Side-chain changes in a minibinder for isopentenyl-diphosphate delta-isomerase

The target is isopentenyl-diphosphate delta-isomerase from Bacteroidota.

Target sequence: MKPIQNVVLVNEQDVALGKMEKLEAHIKGQLHRAFSIFIFNTDGELLLQKRADEKYHSGGLWTNTCCGHPEPGEVITSAAAKRLNEEMGMLCDLKFGFKFLYKENVGNHLTEHEVDHVFFGISNNLPDINEDEVSAYRYVSWEELKDEMNDVPDTFTEWFKIIYEKAFDFFRVTEKFLSKSAA

Starting minibinder: NLSEEEKEEIKKEALELIENKTIEEIVKYVQKKVKEYGPDYMALFVRDLFQDGYGDKASKIAKQALASQ

Co-folded model of the target and the binder:
């Protein structure tokens, strides 16, 4: 039995306006809150997931570590951590990076229109993927990913093609800051 | 270790510079500040620009500043 999921409707300033059922929000192209997770290892490589082939859109494509939607009233960092564990079998300390406004048609008459909260983590662990959602994973260097984006961009999700450079640029400048702990 | 007052001043500087200077001018400014205050200055400067909606410009600044090191 699949529970009904609501998303938080927002304006472009990320102010909550209400809620809507997730599928309806994507059919109508309504702006809603989402999160993305980018986990890097200590060699600066990004953990990618390959979406399961059975997904309604973008199946079989490579993307960032994990994505999802907070439910109304949910603390978004908790939602992100929960989703990472459910999809990738990983536990990782996640740090908020920045927000990213995104709108793209993703097939099957669906539109992703999101204020995306981008989170960063550092881990050398291998994921334990949920094969219902994720079919493969790999760590990639910036140079490998840049080359693949130039050579075979259609193997990646539309949102990842838009965000990957910003995520790497953010991480490379801030990684020592992100790894600092409160003493 | 930057104080909360210093972090707030970095944010103010970042927002003023992004509105008034070219990317090249900002990169030179940030590189000078890194020499004076250490790499945490650039990390906070770039983070603040990303967080205030200047992600495209912040990404360009990061690329140029890192390439020049």
């Amino acid at each position: 039995m699949k529970p009904i999921q609501n998303v938080v409707l927002v304006n472009e300033q990320d102010v909550a306006l209400g809620k809507m059922e997730k599928l309806e929000a994507h059919i109508k192209g309504q702006l809603h809150r989402a999160f993305s997770i980018f986990i890097f290892n200590t060699d600066g490589e990004l953990l990618l997931q390959k979406r399961a082939d059975e997904k309604y859109h973008s199946g079989g494509l490579w993307t960032n570590t994990c994505c999802g939607h907070p439910e109304p009233g949910e603390v978004i960092t908790s939602a992100a951590a929960k989703r990472l564990n459910e999809e990738m079998g990983m536990l990782c300390d996640l740090k908020f990076g920045f927000k990213f406004l995104y709108k793209e048609n993703v097939g099957n008459h669906l539109t992703e229109h999101e204020v995306d909260h981008v989170f960063f983590g550092i881990s050398n662990n291998l994921p334990d993927i949920n094969e219902d959602e994720v079919s493969a994973y790999r760590y990639v260097s910036w140079e490998e990913l840049k080359d693949e984006m130039n050579d075979v961009p259609d193997t990646f999700t539309e949102w990842f093609k838009i965000i990957y450079e910003k995520a790497f640029d953010f991480f490379r400048v801030t990684e020592k800051f992100l790894s600092k702990s409160a003493a | 270790n930057l104080s909360e007052e210093e972090k707030e001043e970095i944010k103010k500087e970042a927002l003023e510079l992004i509105e008034n200077k070219t990317i090249e001018e900002i990169v030179k400014y940030v590189q000078k500040k890194v020499k004076e205050y250490g790499p945490d200055y650039m990390a906070l400067f770039v983070r603040d620009l990303f967080q205030d909606g200047y992600g495209d410009k912040a990404s360009k600044i990061a690329k140029q500043a890192l390439a020049s090191q």

All structures and binding effects described here are computed, not measured.

Variant 1. L44E+R47L+K63M alters the starting design, our first template. In the binder's third helix, Leu44 rests on target Phe177 and Arg47 on target Phe170; in its fourth, Lys63 forms a salt bridge with target Asp169. The combination is predicted to be very harmful. No reliable bound arrangement emerges. A charge beside an aromatic ring and a lost salt bridge are both plausible costs, but their effects cannot be separated.

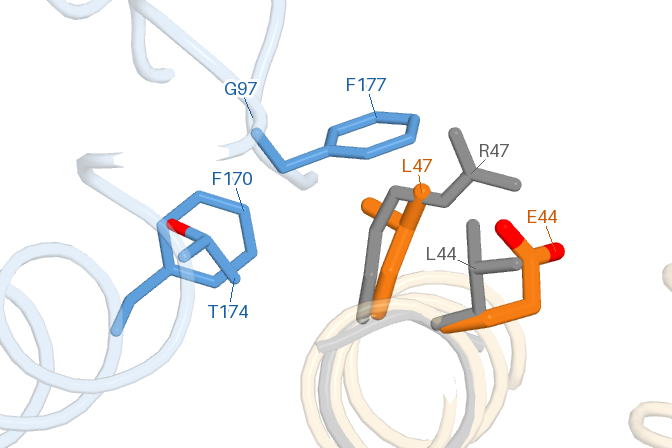
R47L and L44E, overlaid on the template's pose near target Phe170 and Phe177, with old side chains gray, new ones orange and target residues blue. These views use one predicted model apiece and draw its polar contacts as dashes; the text counts only contacts that most of the models share.

Variant 2. A62I enlarges a fourth-helix alanine that only grazes target Asp169 and Val173. Computed binding goes down sharply. Ile62 packs against both residues, but binder Leu66 loses Val173. The branched side chain probably takes up room that the helix needs to seat properly.

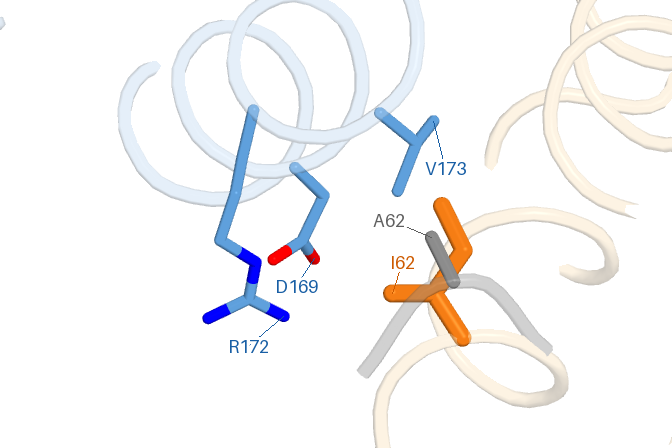
A62I beside target Asp169, Arg172 and Val173.

Variant 3. F50Y adds a hydroxyl to a third-helix ring lying against target Phe98, Lys166 and Phe170. This is predicted to impair binding severely. The model no longer places the binder with confidence, suggesting that this largely nonpolar site lacks space or a hydrogen-bond partner for the hydroxyl.

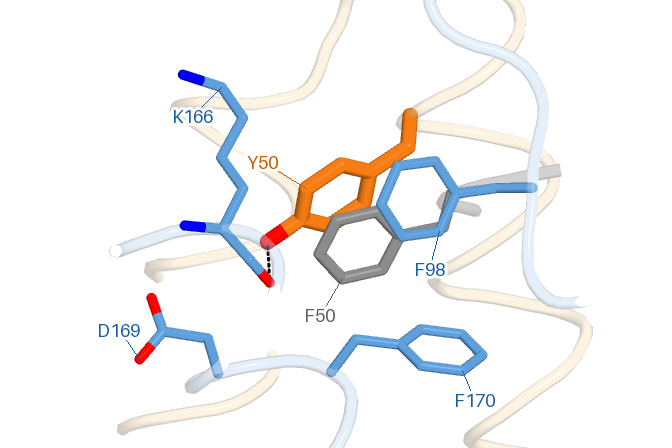
F50Y among target Phe98, Lys166, Asp169 and Phe170.

Variant 4. R47G+F50A+L66M replaces the binder's Arg47 and Phe50, which both touch target Phe170, and Leu66, which lies on target Arg172 and Val173. The variant is a far poorer predicted binder. Its position on the target is uncertain. Removing two large side chains likely hollows out the interface, and glycine may loosen the helix, though no single change can be blamed.

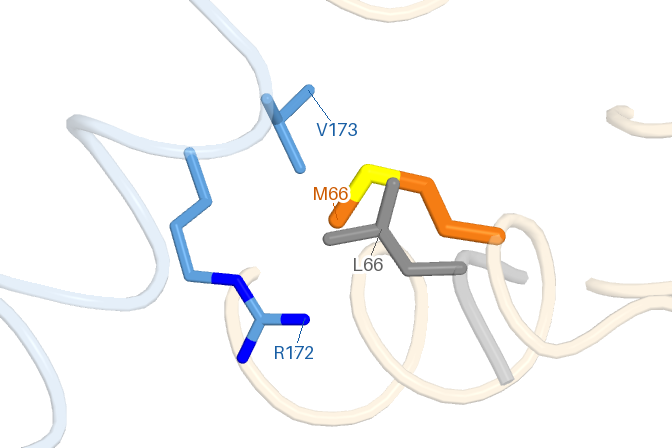
L66M, overlaid on the template's pose beside target Arg172 and Val173.

Variant 5. D56Q neutralizes a fourth-helix aspartate that forms a salt bridge with target Lys166. It is predicted to weaken binding greatly. No dependable complex is obtained. Glutamine can form hydrogen bonds but cannot balance the lysine's charge, so the ion pair appears to matter.

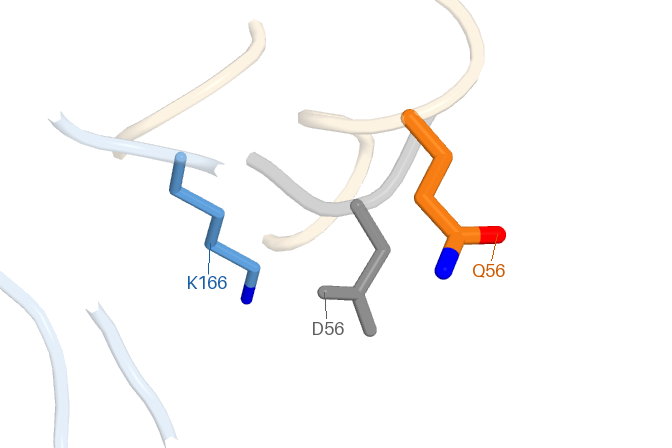
D56Q next to target Lys166.

Variant 6. D40N+Q51E+A62E changes three binder residues. Asp40 has no consistent partner, Ala62 skims target Asp169 and Val173, and Gln51 lies on target Phe96 and Phe98 while hydrogen bonding to the Gly97 backbone. Computed binding falls steeply. The binder finds no convincing placement. Glu62 might repel Asp169, and Glu51 cannot donate a side-chain hydrogen bond as glutamine does, but neither change is tested alone.

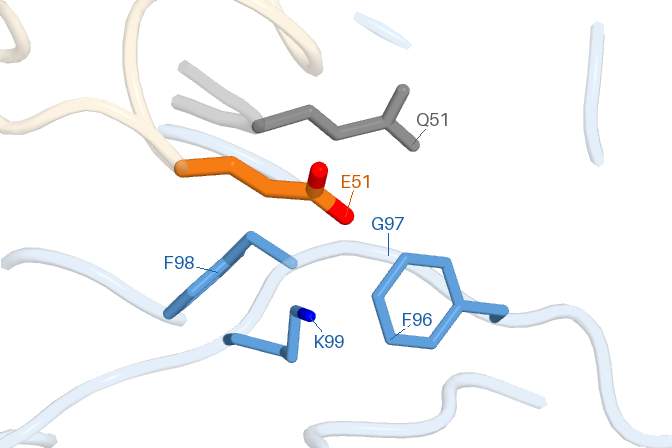
Q51E by target Phe96, Gly97, Phe98 and Lys99.

Variant 7. G55L adds a side chain in the binder's fourth helix, where glycine hardly reaches target Lys166. The change is predicted to be helpful. Leu55 packs on target Phe98, Phe100 and Lys166, although binder Phe50 loses its contact with Lys166. Leucine probably covers an unused hydrophobic patch, and it also suits a helix better than glycine. This variant becomes the template.

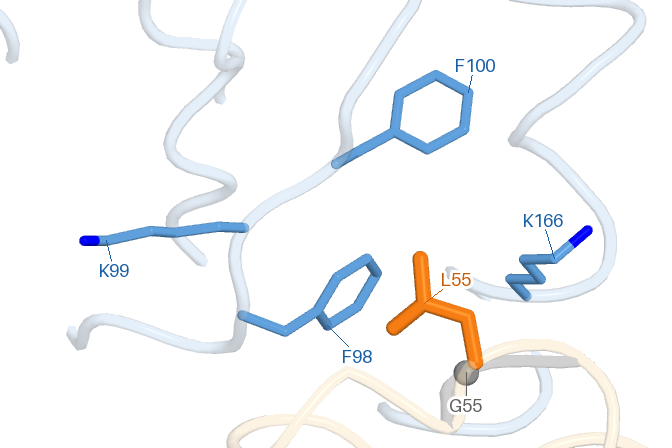
G55L with target Phe98, Lys99, Phe100 and Lys166.

Variant 8. E19K+L44V+K60E shortens binder Leu44, which touches target Phe177, and reverses the charges of binder Glu19 and Lys60, neither of which has a lasting target contact. Together they are predicted to improve binding. Val44 still meets Phe177, Lys19 and Glu60 remain without steady partners, and binder Phe50 regains Lys166. The contacts do not reveal which change is responsible. All three join Leu55 in the template, where binder Asp40 now pairs with target Lys180.

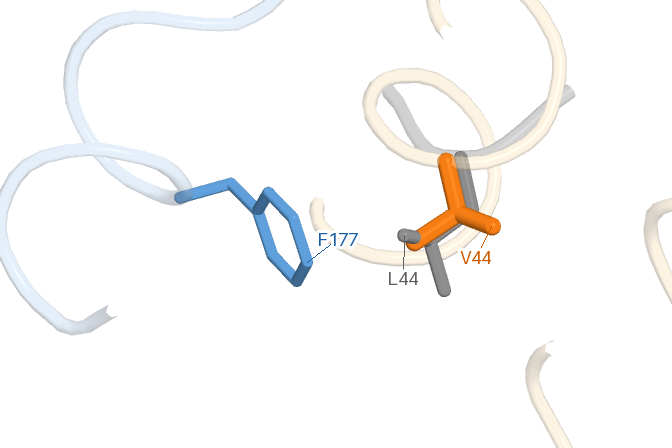
L44V against target Phe177.

Variant 9. L55E puts an acid in place of the binder leucine touching target Phe98, Phe100 and Lys166. Computed binding goes down a long way. Glu55 keeps only Lys166, and despite new packing elsewhere, the salt bridge from binder Asp40 to target Lys180 disappears. The value of position 55 seems to lie in covering the aromatic rings, which a carboxylate does poorly.

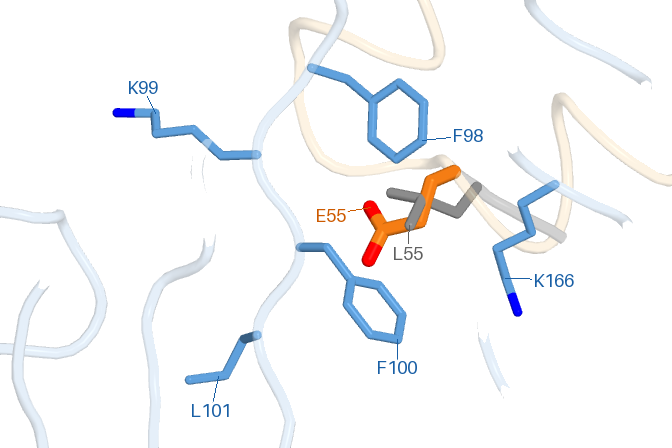
L55E near target Phe98, Lys99, Phe100, Leu101 and Lys166.

Variant 10. Q51K replaces the glutamine at the end of the binder's third helix that engages the target strand from Phe96 to Phe98. The result is a much poorer predicted binder. Lys51 only brushes Gly97, giving up both the backbone hydrogen bond and the aromatic packing, and the binder's Asp40 again loses target Lys180. Lysine's flexible chain and compact charged tip may fit this surface less well than a flat amide.

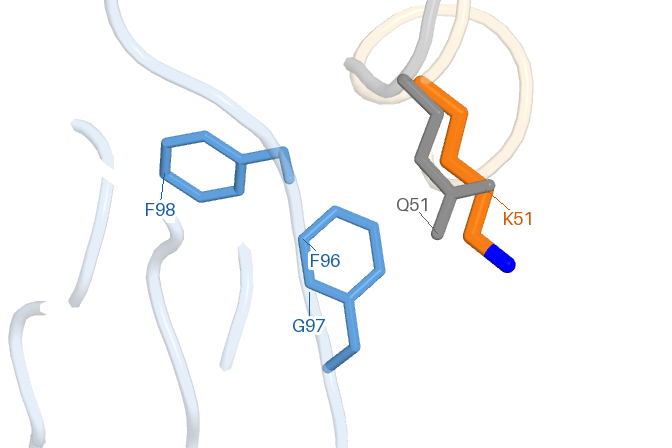
Q51K alongside target Phe96, Gly97 and Phe98.

Variant 11. A43L enlarges a third-helix alanine nestled against target Thr174 and Phe177. It is predicted to be highly harmful. Leu43 touches the same residues, while binder Asp40 loses target Lys180 and binder Phe50 loses target Lys166. The extra bulk probably wedges the helices out of their close fit.

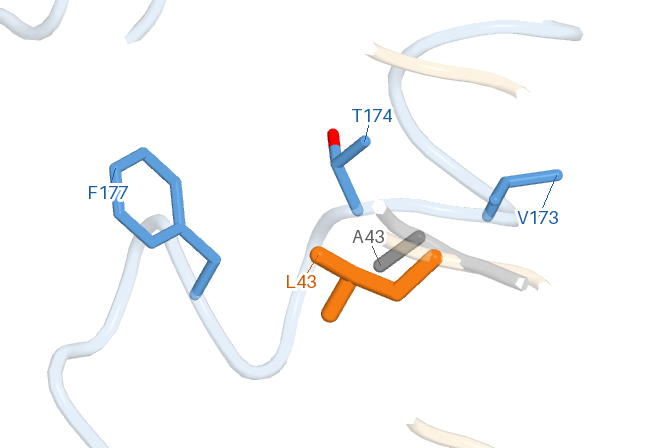
A43L facing target Val173, Thr174 and Phe177.

Variant 12. L66W swaps the leucine near the binder's C-terminus, which packs on target Arg172 and Val173, for tryptophan. This is predicted to weaken binding. Trp66 retains Arg172 but not Val173, and binder Phe50 slips off target Lys166. The broad, rigid ring seems less able than leucine to settle beside the valine.

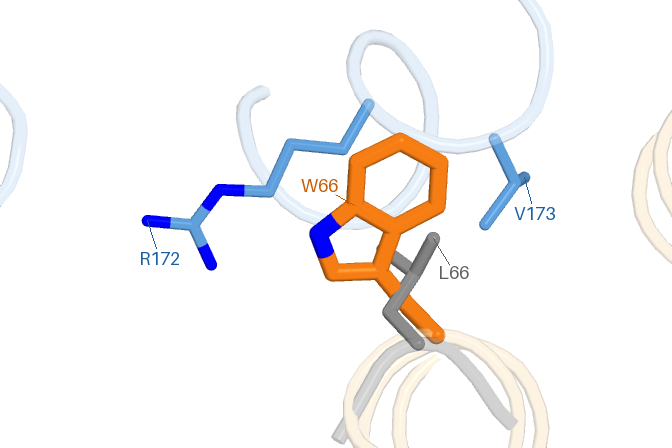
L66W with target Arg172 and Val173.

Variant 13. S59E replaces a fourth-helix serine that touches and hydrogen bonds to target Asp169. The change is predicted to impair binding heavily. Glu59 gains a salt bridge and a backbone hydrogen bond with target Lys166, but sits close to the acidic Glu165 and Asp169 of the same helix. Repulsion and the loss of serine's hydrogen bond likely outweigh the new contacts.

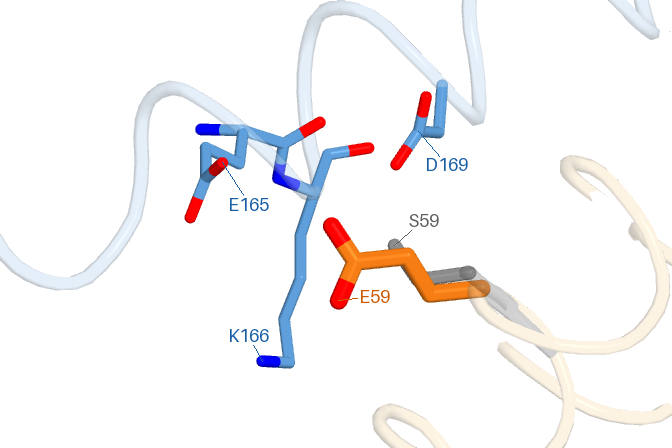
S59E amid target Glu165, Lys166 and Asp169.

Variant 14. Q51R returns to the binder glutamine that packs on target Phe96 and Phe98 and bonds to the Gly97 backbone. It is predicted to strengthen binding. Arg51 keeps these contacts and adds a hydrogen bond to the Phe96 backbone. Since lysine fares badly here, positive charge alone is an unlikely explanation; the flat guanidinium group probably preserves glutamine's packing while offering more hydrogen-bond donors. Arg51 is carried into the template.

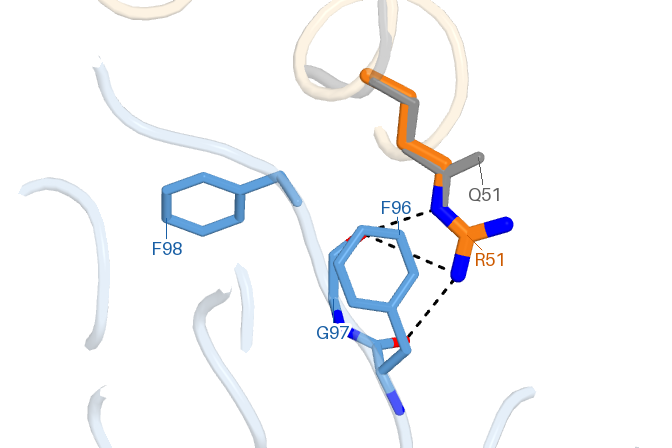
Q51R along target Phe96, Gly97 and Phe98.

Variant 15. V44W places a large aromatic group where the binder's valine meets target Phe177. Computed binding goes down. Trp44 still touches Phe177, and binder Ala43 picks up target Val173, but binder Ala62 loses target Asp169. The larger ring finds no new partner and may shift the binder, though the contacts leave the cause unclear. Val44 stays.

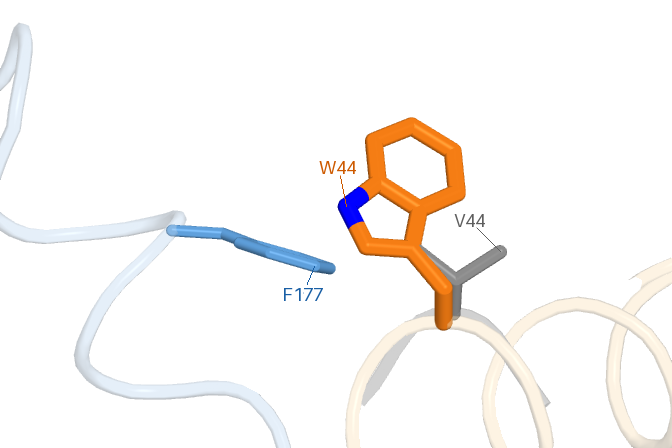
V44W beside target Phe177.

The best design is variant 14, which carries E19K+L44V+Q51R+G55L+K60E. It is a far better predicted binder than the starting design, and its interface is modelled with confidence.

Final sequence: NLSEEEKEEIKKEALELIKNKTIEEIVKYVQKKVKEYGPDYMAVFVRDLFRDGYLDKASEIAKQALASQ

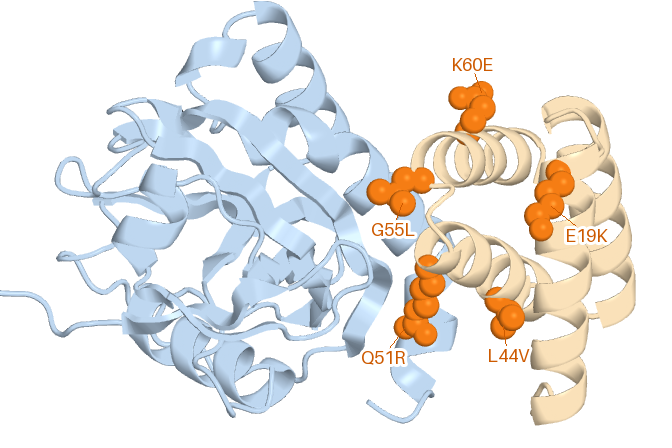
The final complex, with the target pale blue, the binder pale orange and side chains that differ from the start as orange spheres.

The predictions favor a binder whose third and fourth helices cover the target's strand from Phe96 to Phe100 and its helical face from Lys166 to Lys180. At the aromatic center, they favor phenylalanine at binder position 50 and a nonpolar leucine at 55. Position 51 does best with arginine, which can both lie on the rings and donate hydrogen bonds to the target backbone. Binder Arg47 covers target Phe170, although it is never changed alone.

Along the target helix, the preferred polar residues are binder Asp56, opposite target Lys166, and the small, neutral Ser59, opposite Asp169. The final model also has salt bridges from binder Lys63 to target Asp169 and from binder Asp40 to target Lys180, neither tested in isolation. Alanine suits binder positions 43 and 62, and moderately sized aliphatic side chains suit 44 and 66.

The predictions argue against extra bulk at those four positions, a hydroxyl on ring 50, lysine at 51, glutamate at 55 or 59, and removing the charge at 56. Added size is favored where it reaches uncovered hydrophobic surface or free backbone groups, and tends to cost predicted binding where the helices already fit closely.